Target: Toxin-antitoxin system, antitoxin component, Xre family protein (possibly one domain of it): MTNTKLLREKIEASGLKLAYIASQLWISPKALTMKIENQTQFKAAEIKRLSEILGIETAEEREQIFLS
Binder, a nanobody, as it stood at the start: QVQLQESGGGLVQAGGSLRLSCAASGGTFSLYTMAWFRQAPGKAREFAAGILSLIDSTDYEDSVKGRFTISRDNAKNTMYLQMNSLKPEDTAVYYCAAVRGAYGNLRSPNVPYKYWGKGTQVTVSS

Both chains are numbered sequentially from the first residue shown, so the nanobody numbers do not follow an antibody scheme. Every structure and every binding outcome below was computed, and none was measured.

The site on the target combines helix residues (K10, A13, S14, Y20, R49, E52, I53, L54) with loop residues (G15, L16, G55, E57). It offers a greasy patch around L16, Y20, I53 and L54, acidic side chains at E52 and E57, and small residues at A13, S14 and G15.

In the starting model, binder L31 in CDR1 lay against target E52, and L54 in CDR2 covered E52 and I53. The rest came from CDR3: R100 sat against G55 and E57, A102 packed on I53 and shared a backbone-to-backbone hydrogen bond with it, Y103 rested on S14, and G104 paired backbone to backbone with S14. This was the first working design.

Trial 1 made the mutation N to G at position 105, in CDR3. Per the model, it probably lowered affinity for the target, and the working design stayed as it was. N105 had no steady contact with the target, and with G105 the binder could not be placed with confidence, so there were no new contacts to read. Losing the polar side chain may have unsettled the loop beside G104.

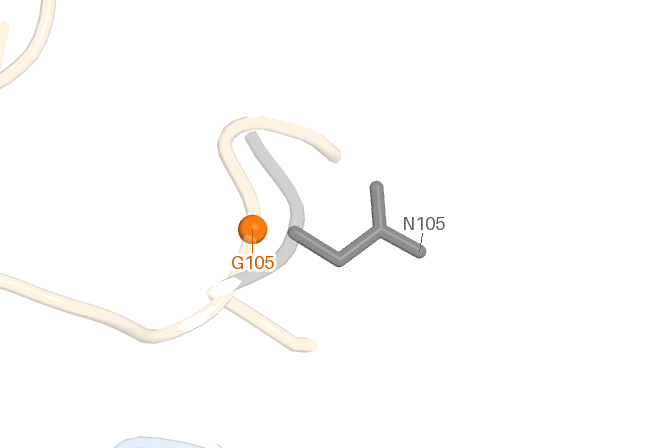
Close-up of N105G, with the old side chain in gray and the new residue in orange; target residues would be blue, but none is close enough to be drawn. Throughout, dashed lines are the polar contacts of just the one model drawn; the text goes by what most predictions agree on, which may be fewer bonds.

Trial 2 made the mutation S to G at position 30, in CDR1. Carrying it, the binder was predicted to attach to the target with about equal firmness, so it was not carried forward. Neither S30 nor G30 held a steady target contact. The packing of A102 on target I53 disappeared from the model, but this did not register as a clear loss.

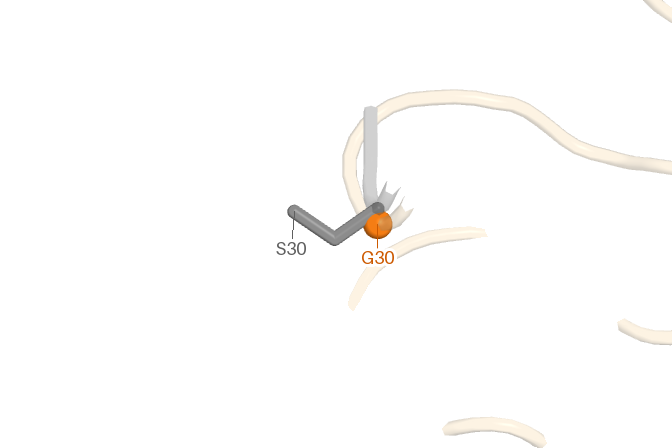
Close-up of S30G in CDR1, with no target residue close enough to be drawn.

Trial 3 made the mutation N to G at position 110, near the end of CDR3. The predicted interaction between the target and this variant benefited greatly, and it became the working design. Position 110 had no steady target contact before or after, but the whole pose shifted. L54 moved from E52 to Y20, I55 gained packing on L16, and R100 came against E52. In exchange, A102 no longer packed on I53, nor Y103 on S14. Removing a side chain here may have let the loop settle differently, an indirect effect.

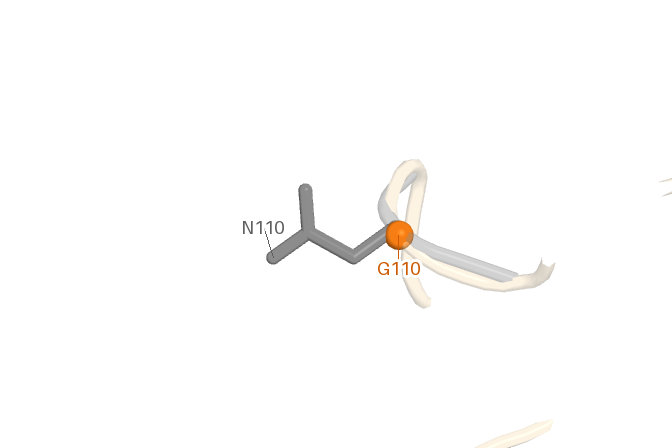
Close-up of N110G, with the old binder laid onto the new pose and no target residue close enough to be drawn.

Trial 4 combined three mutations: M to Y at position 34 in CDR1, and Y to R at 103 and N to R at 105, both in CDR3. For this variant, the predicted binding affinity declined sharply, and the working design was kept. Y34, like M34, had no steady contact. Y103 had lightly touched K10, A13, S14, L54 and G55; R103 instead made a hydrogen bond to the backbone of target L54. Position 105 still only grazed A13, while R100 lost its packing and salt bridge with E52. The new arginines may have disturbed the charge balance near K10, but this trial alone could not divide the blame.

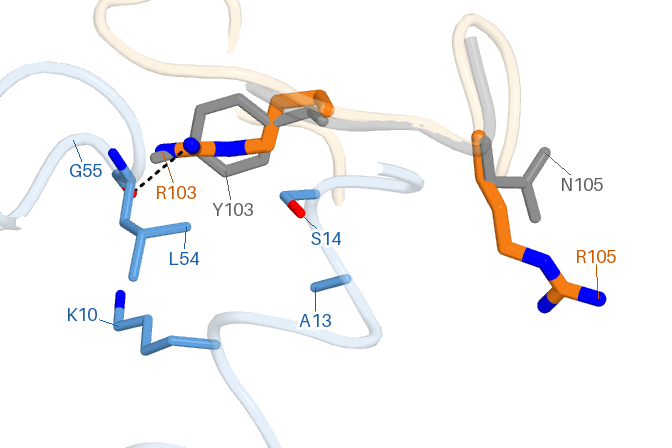
Close-up of Y103R and N105R, with target residues K10, A13, S14, L54 and G55.

Trial 5 made the mutation G to A at position 104, in CDR3. With it introduced, the predicted verdict for binding was a large impairment, and G104 was retained. In the working design, the backbone of G104 bonded with the backbones of both A13 and S14; A104 kept only the bond with A13. Even one added methyl group was probably too much bulk for so close an approach.

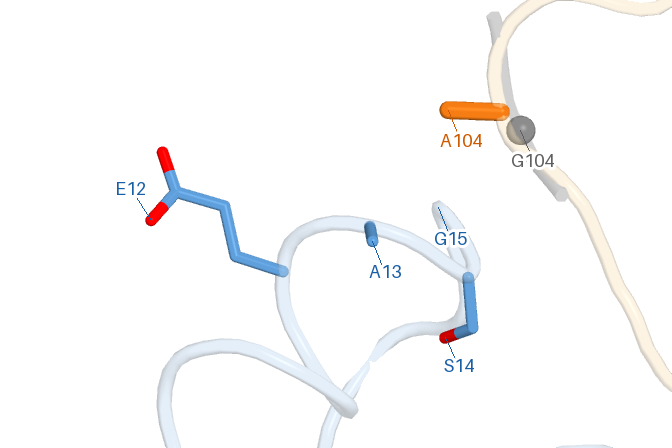
Close-up of G104A, with target residues E12, A13, S14 and G15.

Trial 6 combined L to A at position 31, I to Y at 55 and G to R at 104. Per the model, the set probably lowered affinity for the target by a wide margin, and none of it was carried forward. The listed contacts looked healthy: A31 packed on E52 and I53, Y55 still covered L16 and Y20, and R104 kept both backbone bonds while adding packing on G15. What vanished was the salt bridge between R100 and E52. Losing that charge pairing may have contributed, but the three mutations cannot be separated.

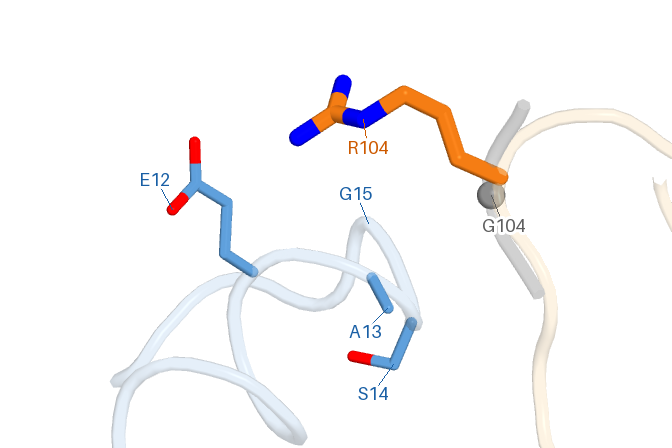
Close-up of G104R, with target residues E12, A13, S14 and G15.

Trial 7 made the mutation G to S at position 101, in CDR3. Carrying it, the binder was predicted to attach to the target much less firmly, and the working design did not change. G101 ran close to E52, I53, L54 and G55, touching each only lightly. With S101 the model offered no trustworthy placement. There was probably little room for even a small side chain.

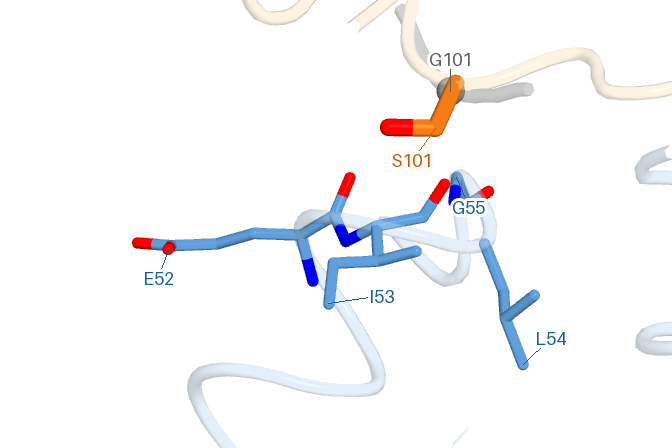
Close-up of G101S, with the variant laid onto the earlier design's pose beside target residues E52, I53, L54 and G55.

Trial 8 made the mutation Y to N at position 103. The predicted interaction between the target and this variant suffered, and Y103 stayed. The tyrosine's light contacts with K10, A13, S14, L54 and G55 shrank to A13 and S14 alone, and the salt bridge between R100 and E52 was lost as well. Asparagine is smaller and has no aromatic ring, so it probably could not cover the same ground.

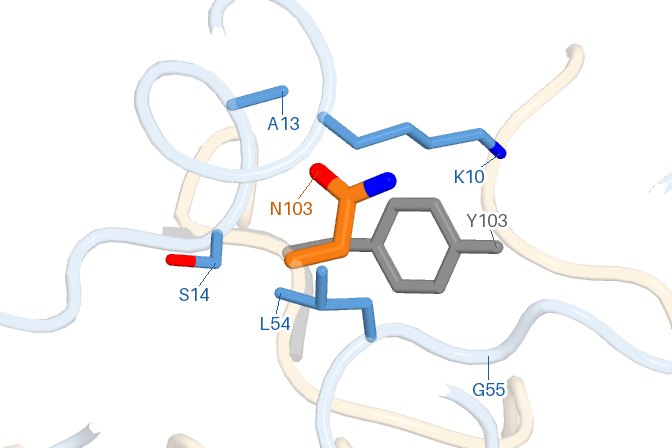
Close-up of Y103N, with target residues K10, A13, S14, L54 and G55.

Trial 9 made the mutation L to I at position 54, in CDR2. For this variant, the predicted binding affinity declined sharply, and L54 was kept. The leucine packed on target Y20 and I53. Isoleucine is just as greasy and the same size, but it is branched differently, and the model could not settle on a pose with it. The fit here probably depends on shape as well as greasiness.

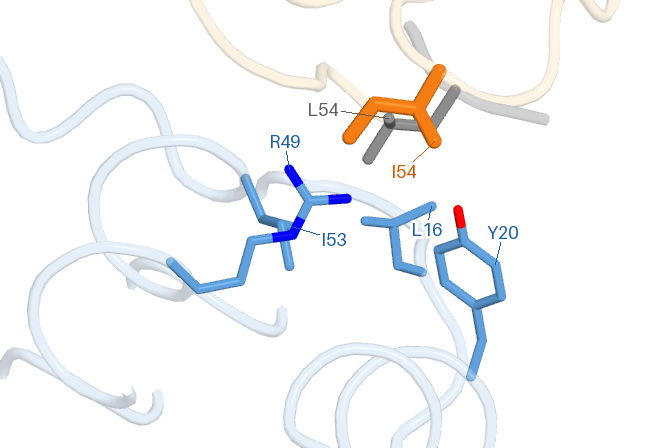
Close-up of L54I, with target residues L16, Y20, R49 and I53.

Trial 10 made the mutation Y to R at position 103, this time alone. With it introduced, the predicted verdict for binding was a large impairment, and the working design stood. R103 again replaced the tyrosine's five light contacts with a hydrogen bond to the backbone of target L54. This mutation was therefore enough by itself for a large predicted loss, without the other two from trial 4. One polar bond probably did not make up for the broad aromatic surface, and a positive charge near K10 is unlikely to have helped.

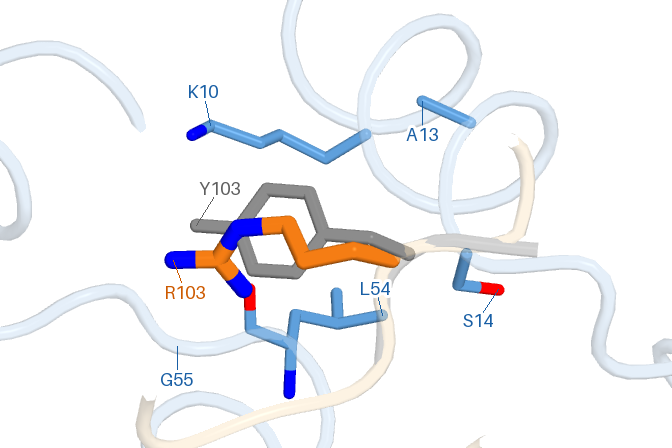
Close-up of Y103R, with target residues K10, A13, S14, L54 and G55.

Trial 11 made the mutation Y to F at position 32, in CDR1. Per the model, it probably boosted affinity for the target, and F32 entered the working design. Neither Y32 nor F32 had a steady target contact, and R100 even lost its packing on E52. The contacts do not explain the gain. The change removes one polar hydroxyl and keeps the ring, which may suit a greasy setting better.

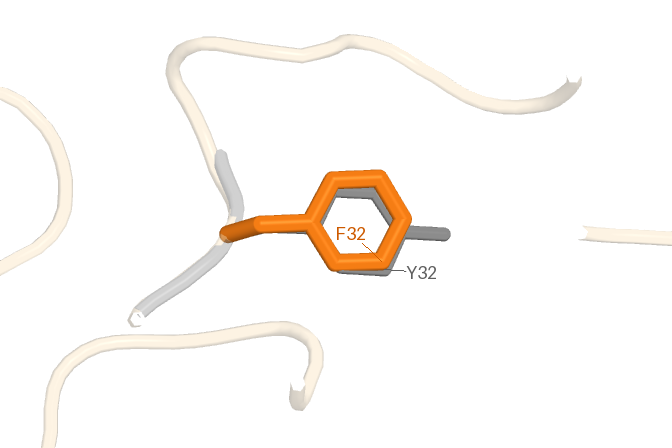
Close-up of Y32F, with no target residue close enough to be drawn.

Trial 12 combined L to R at position 31, L to M at 54 and A to Y at 102. Carrying all three, the binder was predicted to attach to the target much less firmly, and the working design was kept. Before the change, L31 packed on E52, L54 on Y20 and I53, and A102 on S14 and L16, with a backbone-to-backbone bond to I53. Afterwards no pose could be trusted. Tyrosine is far bulkier than alanine and may have crowded that close contact, but the trial does not isolate it.

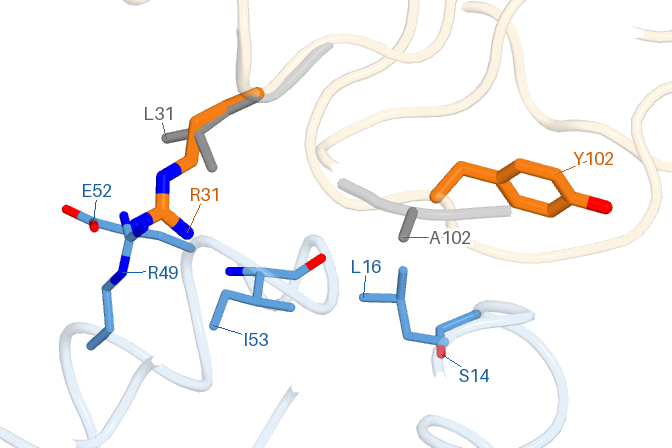
Close-up of A102Y and L31R, with the variant laid onto the earlier design's pose beside target residues S14, L16, R49, E52 and I53.

Trial 13 made the mutation S to G at position 30, now alongside G110 and F32. The predicted interaction between the target and this variant suffered, so S30 stayed. As in trial 2, neither residue had a steady target contact, and no other contact changed. The model's contacts give no reason for the loss.

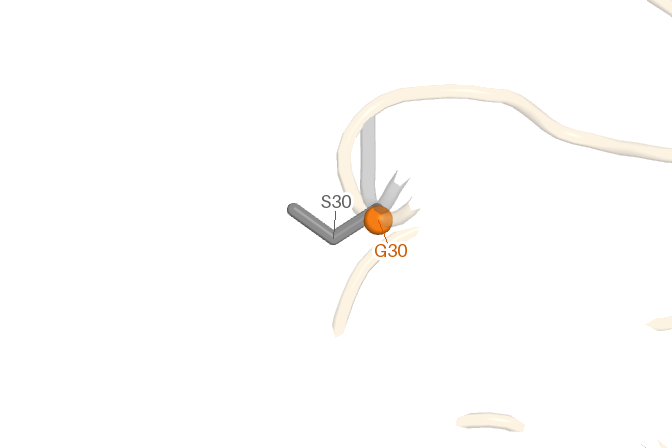
Close-up of S30G in the later working design, with no target residue close enough to be drawn.

Trial 14 made the mutation N to G at position 105, also in the later working design. For this variant, the predicted binding affinity declined sharply, and N105 was kept. The asparagine only grazed A13, and with glycine there was once more no reliable pose. As in trial 1, the missing side chain probably mattered more to the loop than to direct contact.

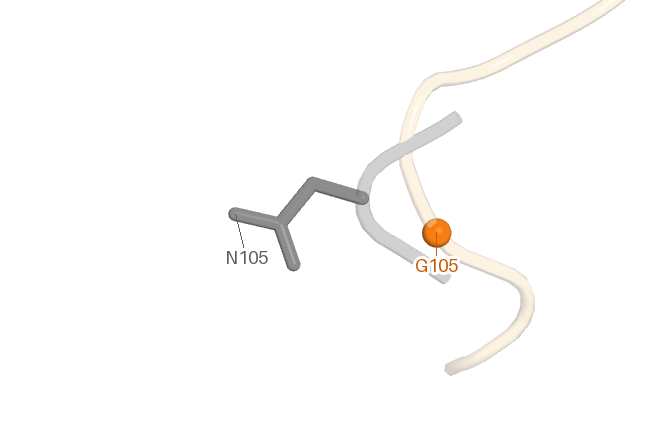
Close-up of N105G in the later working design, with no target residue close enough to be drawn.

Trial 15 made the mutation S to T at position 53, in CDR2. With it introduced, the predicted verdict for binding was essentially no change, and S53 remained for the time being. Neither residue had a steady target contact. Threonine keeps the hydroxyl and adds only a methyl group, which fits a neutral result.

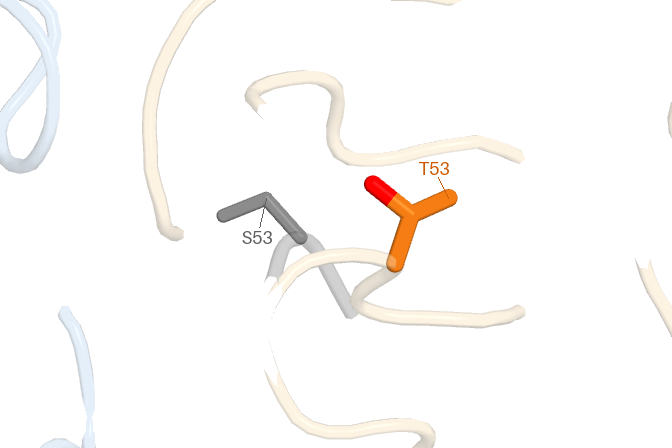
Close-up of S53T, with no target residue close enough to be drawn.

Trial 16 placed F at three CDR3 positions: R to F at 100, G to F at 101 and Y to F at 103. Per the model, the set probably lowered affinity for the target by a wide margin, and the working design was unchanged. R100 had packed on E57, while G101 and Y103 made their light contacts nearby. None of this could be traced in the variant, which had no dependable pose. The set removed a positive charge facing an acidic residue and put a large ring where serine had already failed in trial 7, but the shares are unknown.

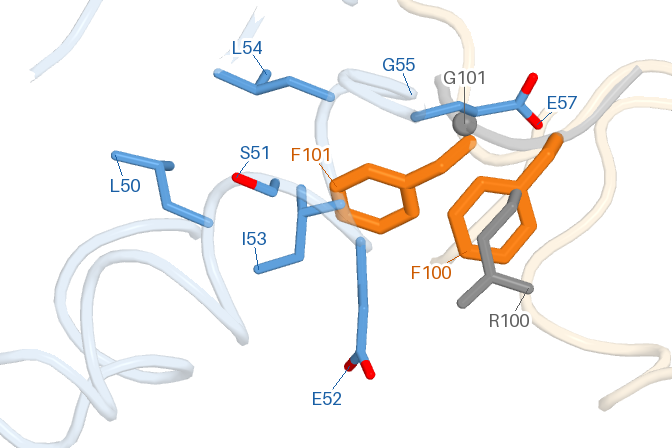
Close-up of R100F and G101F, with the variant laid onto the earlier design's pose beside target residues L50, S51, E52, I53, L54, G55 and E57.

Trial 17 made the mutation M to Y at position 34, in CDR1. Carrying it, the binder was predicted to attach to the target less firmly, and M34 was kept. Neither residue had a steady target contact, so the contacts do not account for the drop. The larger, more polar tyrosine may have disturbed the binder's own packing.

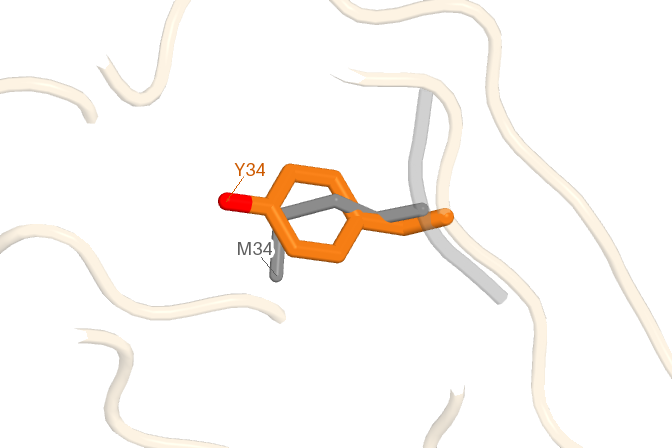
Close-up of M34Y, with no target residue close enough to be drawn.

Trial 18 combined F to D at position 29, S to G at 30 and S to T at 53. The predicted interaction between the target and this variant benefited, and all three entered the working design. D29 and G30 now lightly touched E52, while T53 still had no steady contact. F32 gained packing on E52 and I53, as L31 let go of E52 and L54 let go of Y20 and I53. Two acidic residues side by side are not an obvious attraction, so the aromatic contact of F32 is a likelier source of the gain. Alone, S30G had been predicted worse and S53T neutral; F29D was never tried alone, so it may have driven the gain or the combination may have been needed.

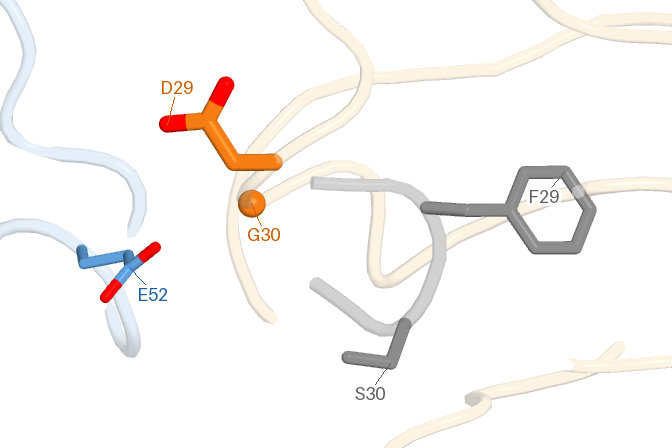
Close-up of F29D and S30G, with the old binder laid onto the new pose beside target residue E52.

Trial 19 made the mutation L to A at position 52, in CDR2. For this variant, the predicted binding affinity declined sharply, and L52 was kept. The leucine had lightly touched S14 and L16; the alanine had no steady contact. F32 lost its packing on I53, and A102 lost S14 and L16. New contacts appeared, with L54 on I53 and bonded through its backbone to Y20, and Y103 on S14, but they did not compensate. The smaller side chain probably left a gap that let its neighbors shift.

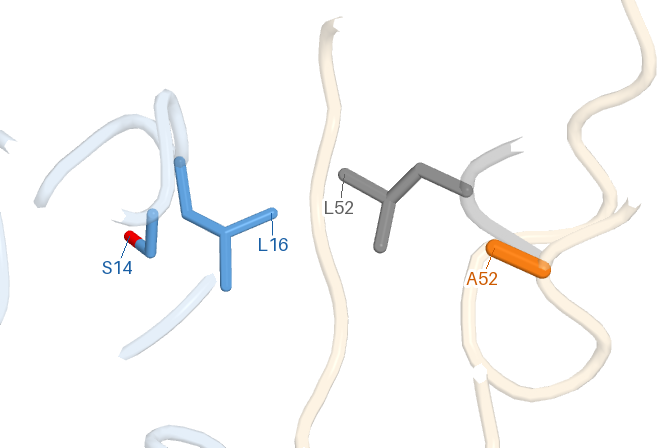
Close-up of L52A, with target residues S14 and L16.

The best design overall was the one from trial 18, carrying N110G, Y32F, F29D, S30G and S53T, and it was predicted to bind far better than the start: QVQLQESGGGLVQAGGSLRLSCAASGGTDGLFTMAWFRQAPGKAREFAAGILTLIDSTDYEDSVKGRFTISRDNAKNTMYLQMNSLKPEDTAVYYCAAVRGAYGNLRSPGVPYKYWGKGTQVTVSS

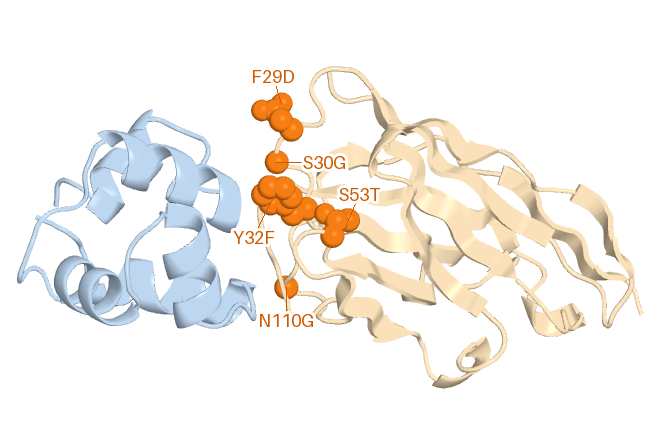
The whole final complex, with the target in pale blue, the binder in pale orange and the side chains that differ from the start as orange spheres.

In its model, F32 packs on E52 and I53, I55 on L16 and Y20, and A102 on S14 and L16. R100 packs on E57 and forms a salt bridge with it. The backbones of A102 and G104 bond with those of I53 and of A13 and S14.

For this target, the predictions favor a CDR3 that lies close to the small residues and pairs backbone to backbone. Position 104 is best left as glycine, since alanine alone was costly and arginine failed in company. Position 101 also favors glycine, and A102 probably needs to stay small, though its only replacement was tested in a group. Position 103 favors tyrosine over asparagine or arginine; phenylalanine there was never tested alone. A positive charge at 100 suits the acidic E52 and E57, although its removal was tried only with other changes.

The greasy patch favors leucine at 52 and 54 and a greasy residue at 55, with phenylalanine at 32. Away from direct contact, glycine helped at 110 but hurt at 105, so loop positions need testing one by one. M34 is better left alone. The changes at 29, 30 and 53 are supported only as a set. The main things to avoid are bulk where CDR3 runs closest to the target, extra positive charge near K10, and trimming the leucines of CDR2.